# Nanobody variants against Gp65

The target is Gp65: MGRSRYVVSAYLYFDLKDVADPVAKMAVRRNEALEGNRFIAFPGCPLEGIELEDGQIEMRFPRGEEIRTVLINWLMYWGTPFRVLP

The starting nanobody, numbered sequentially along its chain: EVKLVESGGGLVQPGGSLRLSCAASGGLFGYAIMGWYRQTPGKQRDLVADISGAGYTRYGDSVKGRFTISRDNTKNTVYLQMNSLKPEDTAVYYCARKGATITGGVYRQYYYWGQGTQVTVSS

Backbone model:
């Protein structure tokens, strides 16, 4: 029996309504059959998000500095307000 | 490591054209926001144009319609086609890659810069 591994997971949220039209119009959706997750991918964004019932987009906030950087830059380029929560 | 190397600058007459190239290294180039900035002595670096990973572009007002930014993600290269050049376009042109970080809920933007290439538009 080992110690439990401490994994600090943060999530990033933004509202779909705040996504700029050129980006939102080109979003690609896919539904996962097993868990019913509604995945959404945006052009230029390095990660897929999960579209929540309230219209928020949820992404795991990546731990790698490089992918985190390009994700933040993508949000800021389009002026998309976002929050990072523990 | 992000490394940016510009080329293609030089001396050209008004009305002429130049094409600048920026060879980039570093991971995730296809998602990176790349740009061209220019600077004259004693002044801040000004945005000329930038381009998102997906190819969306923005231009400074003084260059719209004359300059075109583009990228080739298979060659990790960004270009600036400069047409109808004017003496006012004389500057050192820098390739840039945008970076950002977030620490404790505070985010900061920063840039990786190339060495610059001189463009001189003169009779």
């Amino acid at each position: 029996m080992g110690r439990s591994r401490y994994v600090v997971s943060a999530y990033l949220y933004f509202d779909l309504k705040d996504v700029a039209d050129p980006v939102a119009k080109m979003a690609v959706r896919r539904n996962e059959a097993l868990e019913g997750n509604r995945f959404i991918a945006f052009p230029g964004c390095p990660l897929e998000g999960i579209e929540l019932e309230d219209g928020q987009i949820e992404m795991r906030f990546p731990r790698g500095e490089e992918i985190r950087t390009v994700l933040i830059n993508w949000l800021m380029y389009w002026g998309t307000p976002f929050r990072v929560l523990p | 490591e992000v490394k940016l190397v510009e080329s293609g600058g030089g001396l050209v007459q008004p009305g002429g054209s130049l094409r600048l190239s920026c060879a980039a290294s570093g991971g995730l180039f296809g998602y990176a926001i790349m740009g061209w900035y220019r600077q004259t002595p004693g002044k801040q670096r000004d945005l000329v144009a930038d381009i998102s990973g997906a190819g969306y572009t923005r231009y400074g007002d003084s260059v719209k319609g004359r300059f075109t930014i583009s990228r080739d993600n298979t060659k990790n290269t960004v270009y600036l086609q400069m047409n109808s050049l004017k003496p006012e376009d004389t500057a050192v042109y820098y390739c840039a890659r945008k970076g950002a970080t977030i620490t404790g809920g505070v985010y900061r933007q920063y840039y990786y810069w190339g060495q610059g290439t001189q463009v001189t538009v003169s009779s």

All structures and binding outcomes here are computed, and none has been tested by experiment.

## CDR2 and target Y77

The first design makes two swaps in the nanobody, G30E and S52A. The verdict on the pair is improved predicted binding. Binder position 30, in CDR1, has no lasting contact with the target as either glycine or glutamate. Position 52, in CDR2, rests against target Y77 both before and after. Alanine is serine without the hydroxyl, so it may suit that aromatic ring by sparing the cost of burying a polar group. The contacts are unchanged, though, and neither swap can take the credit alone. Both go into the working design, the best variant so far and the base for the next.

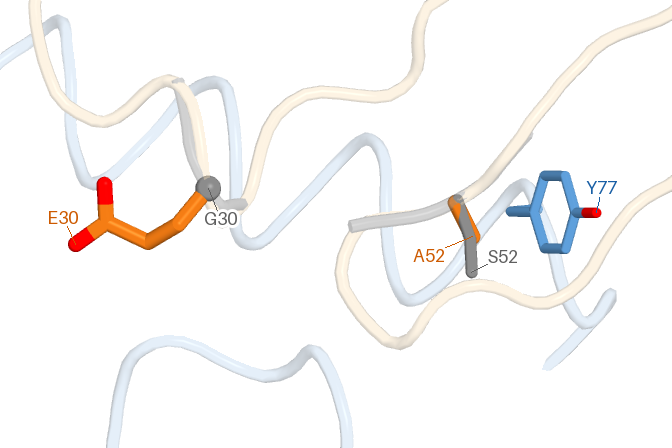
S52A and G30E with target Y77, showing old side chains in gray, new ones in orange and target residues in blue. Throughout, dashed lines are the polar contacts of just the one model drawn; only those that persist from model to model count as bonds in the text.

## The binder loops along the target helix from E66 to W78

Next come G27R in CDR1 and G99V in CDR3. I'd call this design a heavy loser for predicted binding. In the working design, the backbone of binder G27 hydrogen-bonds to target E66, while binder G99 just grazes target T69 and N73. The variant has no reliable placement on the target, so there are no new contacts to read. Glycine allows a close approach and unusual backbone angles, and I suspect at least one of these sites needs that freedom. Both glycines stay.

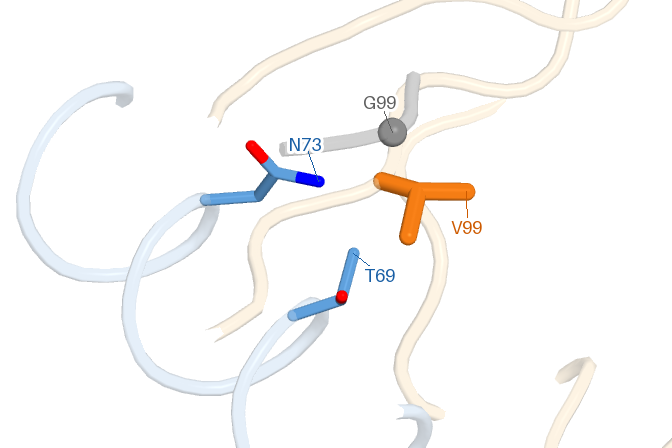
G99V beside target T69 and N73, with the variant superimposed on the earlier pose.

The combined L28W, Y31Q and G99L change is predicted to hurt binding badly. Binder L28 had lain against target E66, I67 and V70, and binder Y31 had covered the target's G44, C45 and P46 loop along with V70. No convincing complex emerges after the swaps. Tryptophan could crowd the first patch, glutamine takes a flat ring off the second, and leucine adds bulk where G99 skims the helix. Any of these could be responsible, and none is kept.

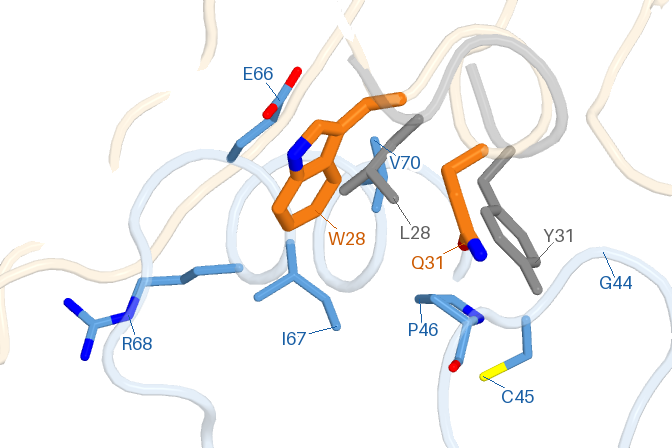
Y31Q and L28W overlaid on the earlier pose, near target G44 to P46, E66 to R68 and V70.

Another design touches each CDR, with Y31S, A52V and I102H. The computed verdict is sharply reduced binding. The model cannot settle on a pose, so I can only reason from what was there. Serine is too short to replace the binder Y31 ring over target P46, and valine adds branching next to target Y77. In CDR3, histidine puts a polar ring where binder I102 met the hydrophobic target residues F61 and I72. The working design stands.

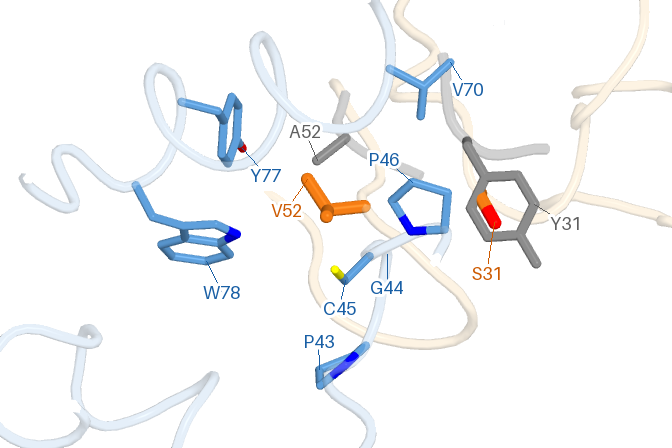
Y31S and A52V with target P43 to P46, V70, Y77 and W78.

## CDR2 and CDR3 around target N73, Y77 and W78

Now take A52N, K98R and Q109E together. On the prediction, I'd call them a loser for binding by a wide margin. Beforehand, binder A52 touches target Y77, the backbone of binder K98 hydrogen-bonds to target N73, and binder Q109 bonds to that same asparagine while leaning on target M76. Where the variant would sit is uncertain. Asparagine brings size and polarity to the Y77 contact, which makes it a suspect, but the bulkier arginine and the new negative charge could also matter. This set is dropped.

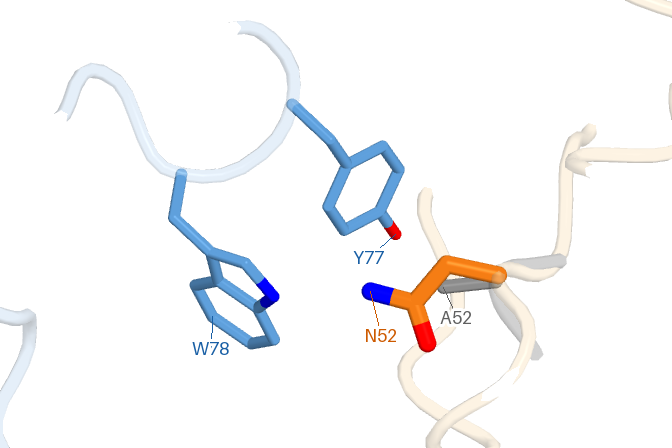
A52N near target Y77 and W78, with the variant placed on the earlier pose.

The A54F and Q109E change helps predicted binding. Binder A54, in CDR2, reached only target P43, whereas phenylalanine spreads across V23, M26, P43, G44 and W78, a largely nonpolar patch well suited to a ring. Binder E109 keeps the hydrogen bond to target N73 and the contact with M76, so glutamate is evidently acceptable here and is unlikely to explain the previous result by itself.

The neighbors adjust as well. Target Y77 gains a contact from binder D50 and a hydrogen bond from binder R58, and the backbone bond to target N73 passes from binder K98 to G99. Binder Y56 gives up its bond to the target P22 backbone and its contact with P43. The extra nonpolar surface is a tempting explanation, but it isn't tested separately. Both swaps join the working design.

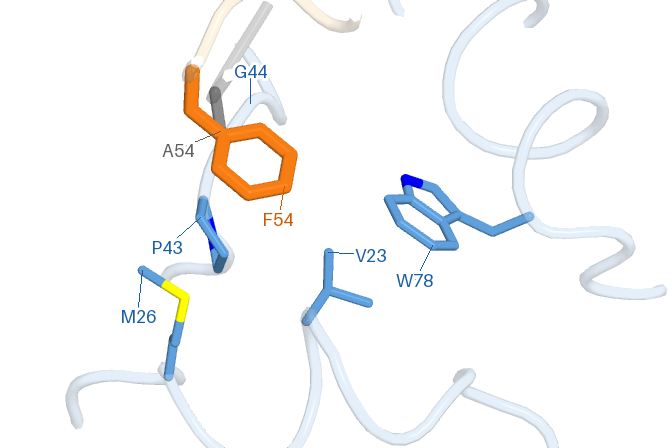
A54F among target V23, M26, P43, G44 and W78.

## CDR1, CDR2 and the target's prolines and aromatic rings

The next design pairs Y31W with A52L. The modeled verdict is much weaker binding, and no dependable pose is found. Tryptophan keeps binder position 31 aromatic, but its double ring may not fit where tyrosine lay on target G44, C45, P46 and V70. Leucine likewise needs far more room beside target Y77 than alanine does. Crowding at either site is my guess, and neither swap carries forward.

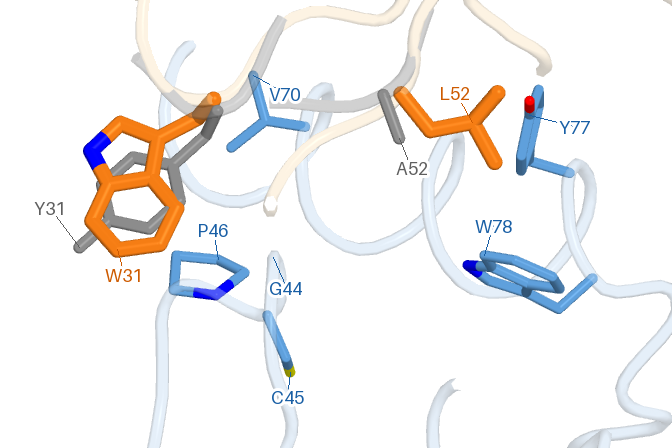
Y31W and A52L superimposed on the earlier pose, with target G44 to P46, V70, Y77 and W78.

Then L28H is combined with A52L. I'd call this pair a substantial loser for expected binding. Binder H28 still touches target E66 but lets go of I67 and V70, the hydrophobic partners that suited leucine. Binder L52 reaches target W78 as well as Y77, yet the nanobody shifts, losing the bond from its G27 to target E66 and the contact from its Y31 to target G44. Histidine may anchor CDR1 poorly, or the larger residue at 52 may lever it away. The working design keeps L28 and A52.

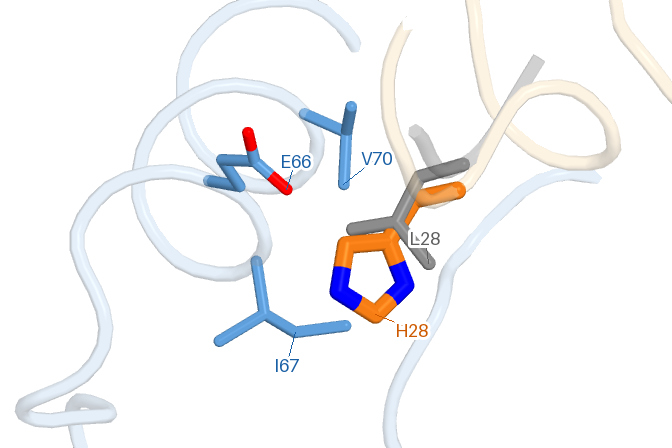
L28H with target E66, I67 and V70.

The Y56W and K98F change severely hurts binding in the model. Binder Y56, in CDR2, had nestled against target P22, Y77 and W78, and binder K98 had rested on target N73. The variant cannot be placed with any assurance. A larger ring at 56 might compete for space with binder F54, while phenylalanine at 98 replaces a flexible, charged chain with a rigid nonpolar one beside a polar target residue. Both are left behind.

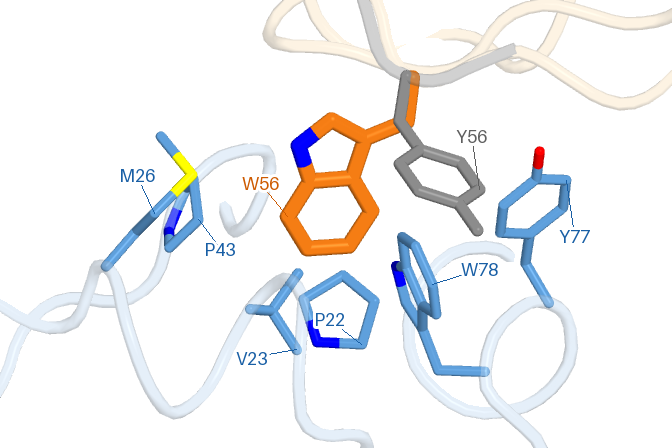
Y56W laid over the earlier pose, near target P22, V23, M26, P43, Y77 and W78.

## CDR3 at target N73, and the patch around target P43

For F54S with G99D, the verdict is greatly reduced predicted binding. Binder S54 holds on to none of the nonpolar patch that phenylalanine covered. Binder D99 loses glycine's backbone bond to target N73 and only brushes M76. The nanobody moves, bringing its A100 onto target M76, while its G27 loses the bond to target E66 and its L28 leaves E66 and I67. Swaps in CDR2 and CDR3 can thus disturb an untouched CDR1. Neither is retained.

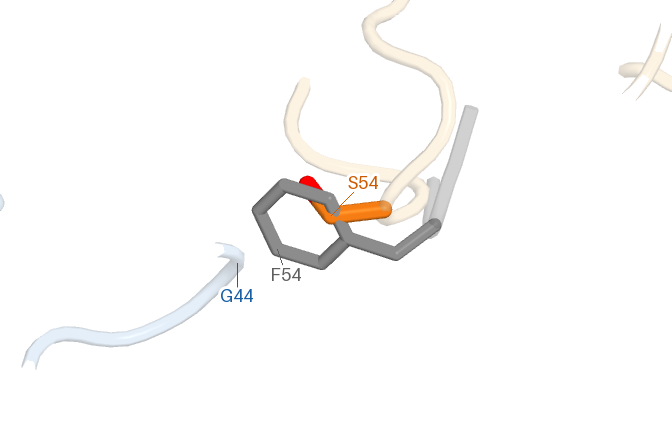
F54S near target G44, with the earlier binder superimposed on the variant's pose.

G99D also appears alongside G105T, both in CDR3. I'd call this a major loser for computed binding. Binder position 105 makes no persistent target contact either way, while D99 again lacks the backbone bond and merely skims target N73 and M76. In the shifted pose, binder Y31 picks up target E66 and a backbone bond to N73, and binder Y56 makes a backbone bond to target Y77. Binder G27 and L28, however, lose the same contacts as in the previous design. That repetition points toward the shared aspartate, although threonine could also alter the loop's shape. The working design is unchanged.

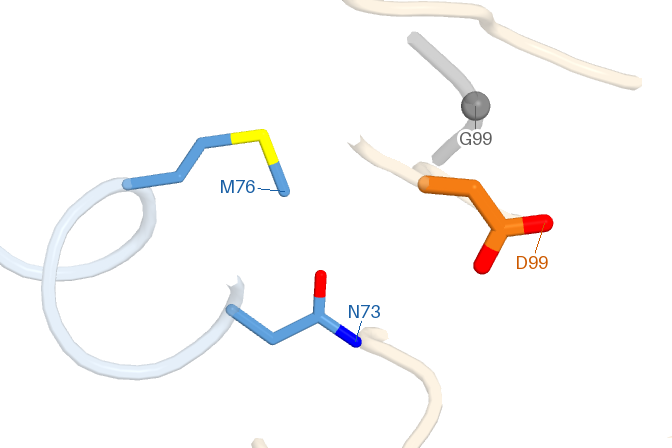
G99D beside target N73 and M76, with the earlier binder overlaid on the variant's pose.

The Y31F, F54A and Y107V change is predicted to help binding. Binder F31 covers target G44, C45, P46 and V70 just as tyrosine did, so the hydroxyl looks dispensable. In CDR3, binder Y107 had lain on target I72, F82 and V84. Valine keeps I72 and F82 and trades V84 for M76, still a good hydrophobic match.

Back at alanine, binder position 54 touches only target P43, but binder Y56 recovers its bond to the target P22 backbone and settles against V23 and P43. I read this as the rings at 54 and 56 competing for overlapping surface. Target Y77 meanwhile loses the contact from binder D50 and the hydrogen bond from binder R58. The gain belongs to the set as a whole, and all three swaps enter the working design.

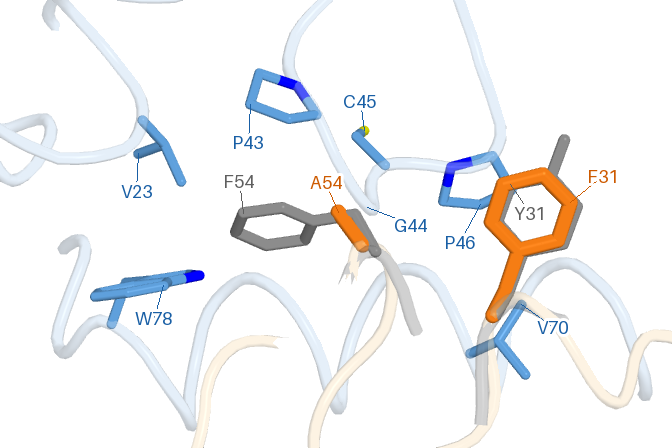
Y31F and F54A with target V23, P43 to P46, V70 and W78.

Two adjacent CDR3 residues change next, through G99E and A100S. The predicted verdict is a steep drop in binding. The backbones of binder G99 and A100 had bonded to target N73 and T69 respectively, with A100 also against target I72. The nanobody now adopts a different pose, in which its S100 sits on target M76 and its E99 hardly reaches that residue. This stretch seems to need a close backbone approach to the helix, which a side chain at 99 may prevent. Both swaps are discarded.

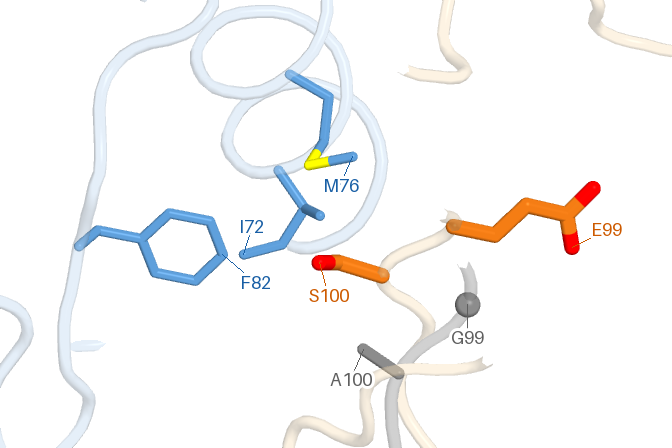
A100S and G99E near target I72, M76 and F82, with the earlier binder placed on the variant's pose.

## CDR1 and its partners on the target loop and helix

Consider G26H, F31A and A100F. I'd expect this design to be a big loser for binding the target, and its modeled position is too uncertain to interpret. Binder G26 had only a glancing contact with target E66, so the other swaps are easier to rationalize. Alanine at 31 strips the ring from the target's G44 to P46 loop, and phenylalanine at 100 adds bulk where the binder backbone approaches target T69. Their effects can't be separated, and none is adopted.

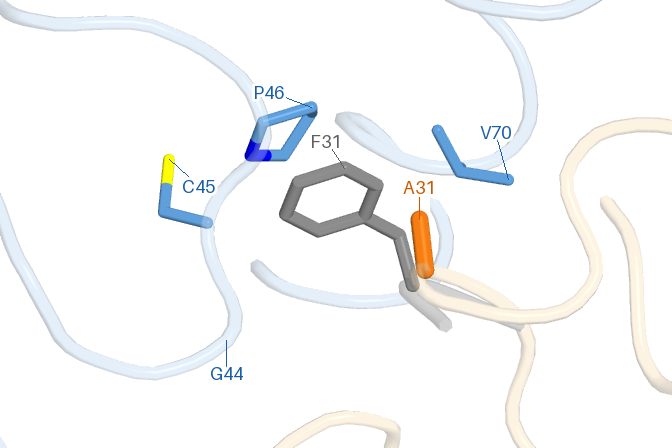
F31A overlaid on the earlier pose, with target G44, C45, P46 and V70.

The G26A and I33L change, both swaps in CDR1, greatly hurts predicted binding. Binder A26 grazes target E66 much as glycine did. Binder I33 had touched both target N73 and Y77, but leucine keeps only Y77. Elsewhere, binder G99 loses its bond to target N73, and binder Y56 loses both its bond to target P22 and its contact with V23. Isoleucine branches closer to the backbone than leucine, and that shape may help seat the neighboring loops, though a backbone effect at 26 remains possible. G26 and I33 stay.

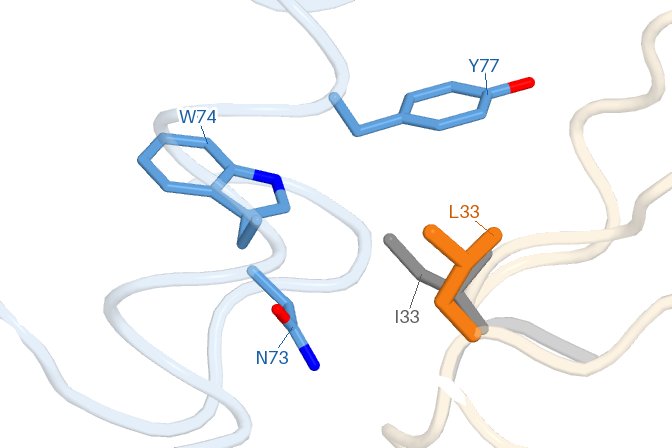
I33L beside target N73, W74 and Y77.

For F31R with Y56L, the computed verdict is far weaker binding, with no trustworthy pose. Arginine puts a flexible, charged chain where binder F31 lay on a mostly nonpolar surface. Leucine cannot make the hydrogen bond from binder Y56 to the target P22 backbone, and it offers no ring to target V23, P43 and W78. Either loss could matter, and the working design keeps both aromatics.

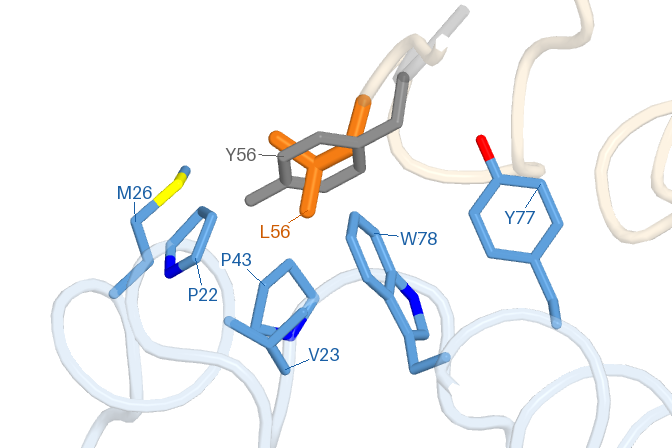
Y56L superimposed on the earlier pose, among target P22, V23, M26, P43, Y77 and W78.

## The whole interface

The best design of the series carries G30E, Y31F, S52A, Y107V and Q109E, and its predicted binding is far better than that of the starting nanobody.

Its sequence is: EVKLVESGGGLVQPGGSLRLSCAASGGLFEFAIMGWYRQTPGKQRDLVADIAGAGYTRYGDSVKGRFTISRDNTKNTVYLQMNSLKPEDTAVYYCARKGATITGGVVREYYYWGQGTQVTVSS

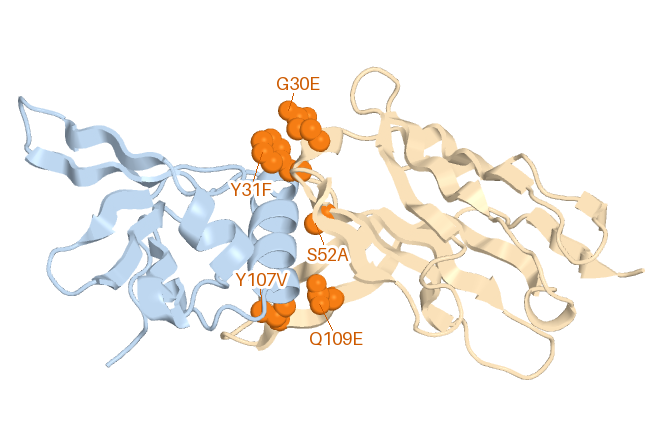
The final complex, with the target in pale blue, the binder in pale orange and side chains that differ from the start as orange spheres.

The predictions favor a binder that lies closely along the Gp65 helix from E66 to W78 and covers the nonpolar patches beside it. Because the swaps always came in groups, the preferences at single positions are inferences. In CDR1, the favored residues are a glycine at 27 bonding to target E66, a leucine at 28 against target I67 and V70, a phenylalanine or tyrosine at 31 over the target's G44 to P46 loop, and an isoleucine at 33 against target N73 and Y77. In CDR2, they are a small alanine at 52 against target Y77 and a tyrosine at 56 reaching target P22, while position 54 accommodates alanine or phenylalanine.

In CDR3, the models favor glycine at 99 and alanine at 100, whose backbones bond to target N73 and T69. Hydrophobic side chains at binder 102 and 107 cover target F61, I72, M76 and F82, and either glutamate or glutamine at binder 109 can bond to target N73. The predictions argue against a side chain at 99, anything larger than serine at 52, tryptophan at 28, 31 or 56, loss of the ring at 31 or 56, and polar replacements at 28 or 102.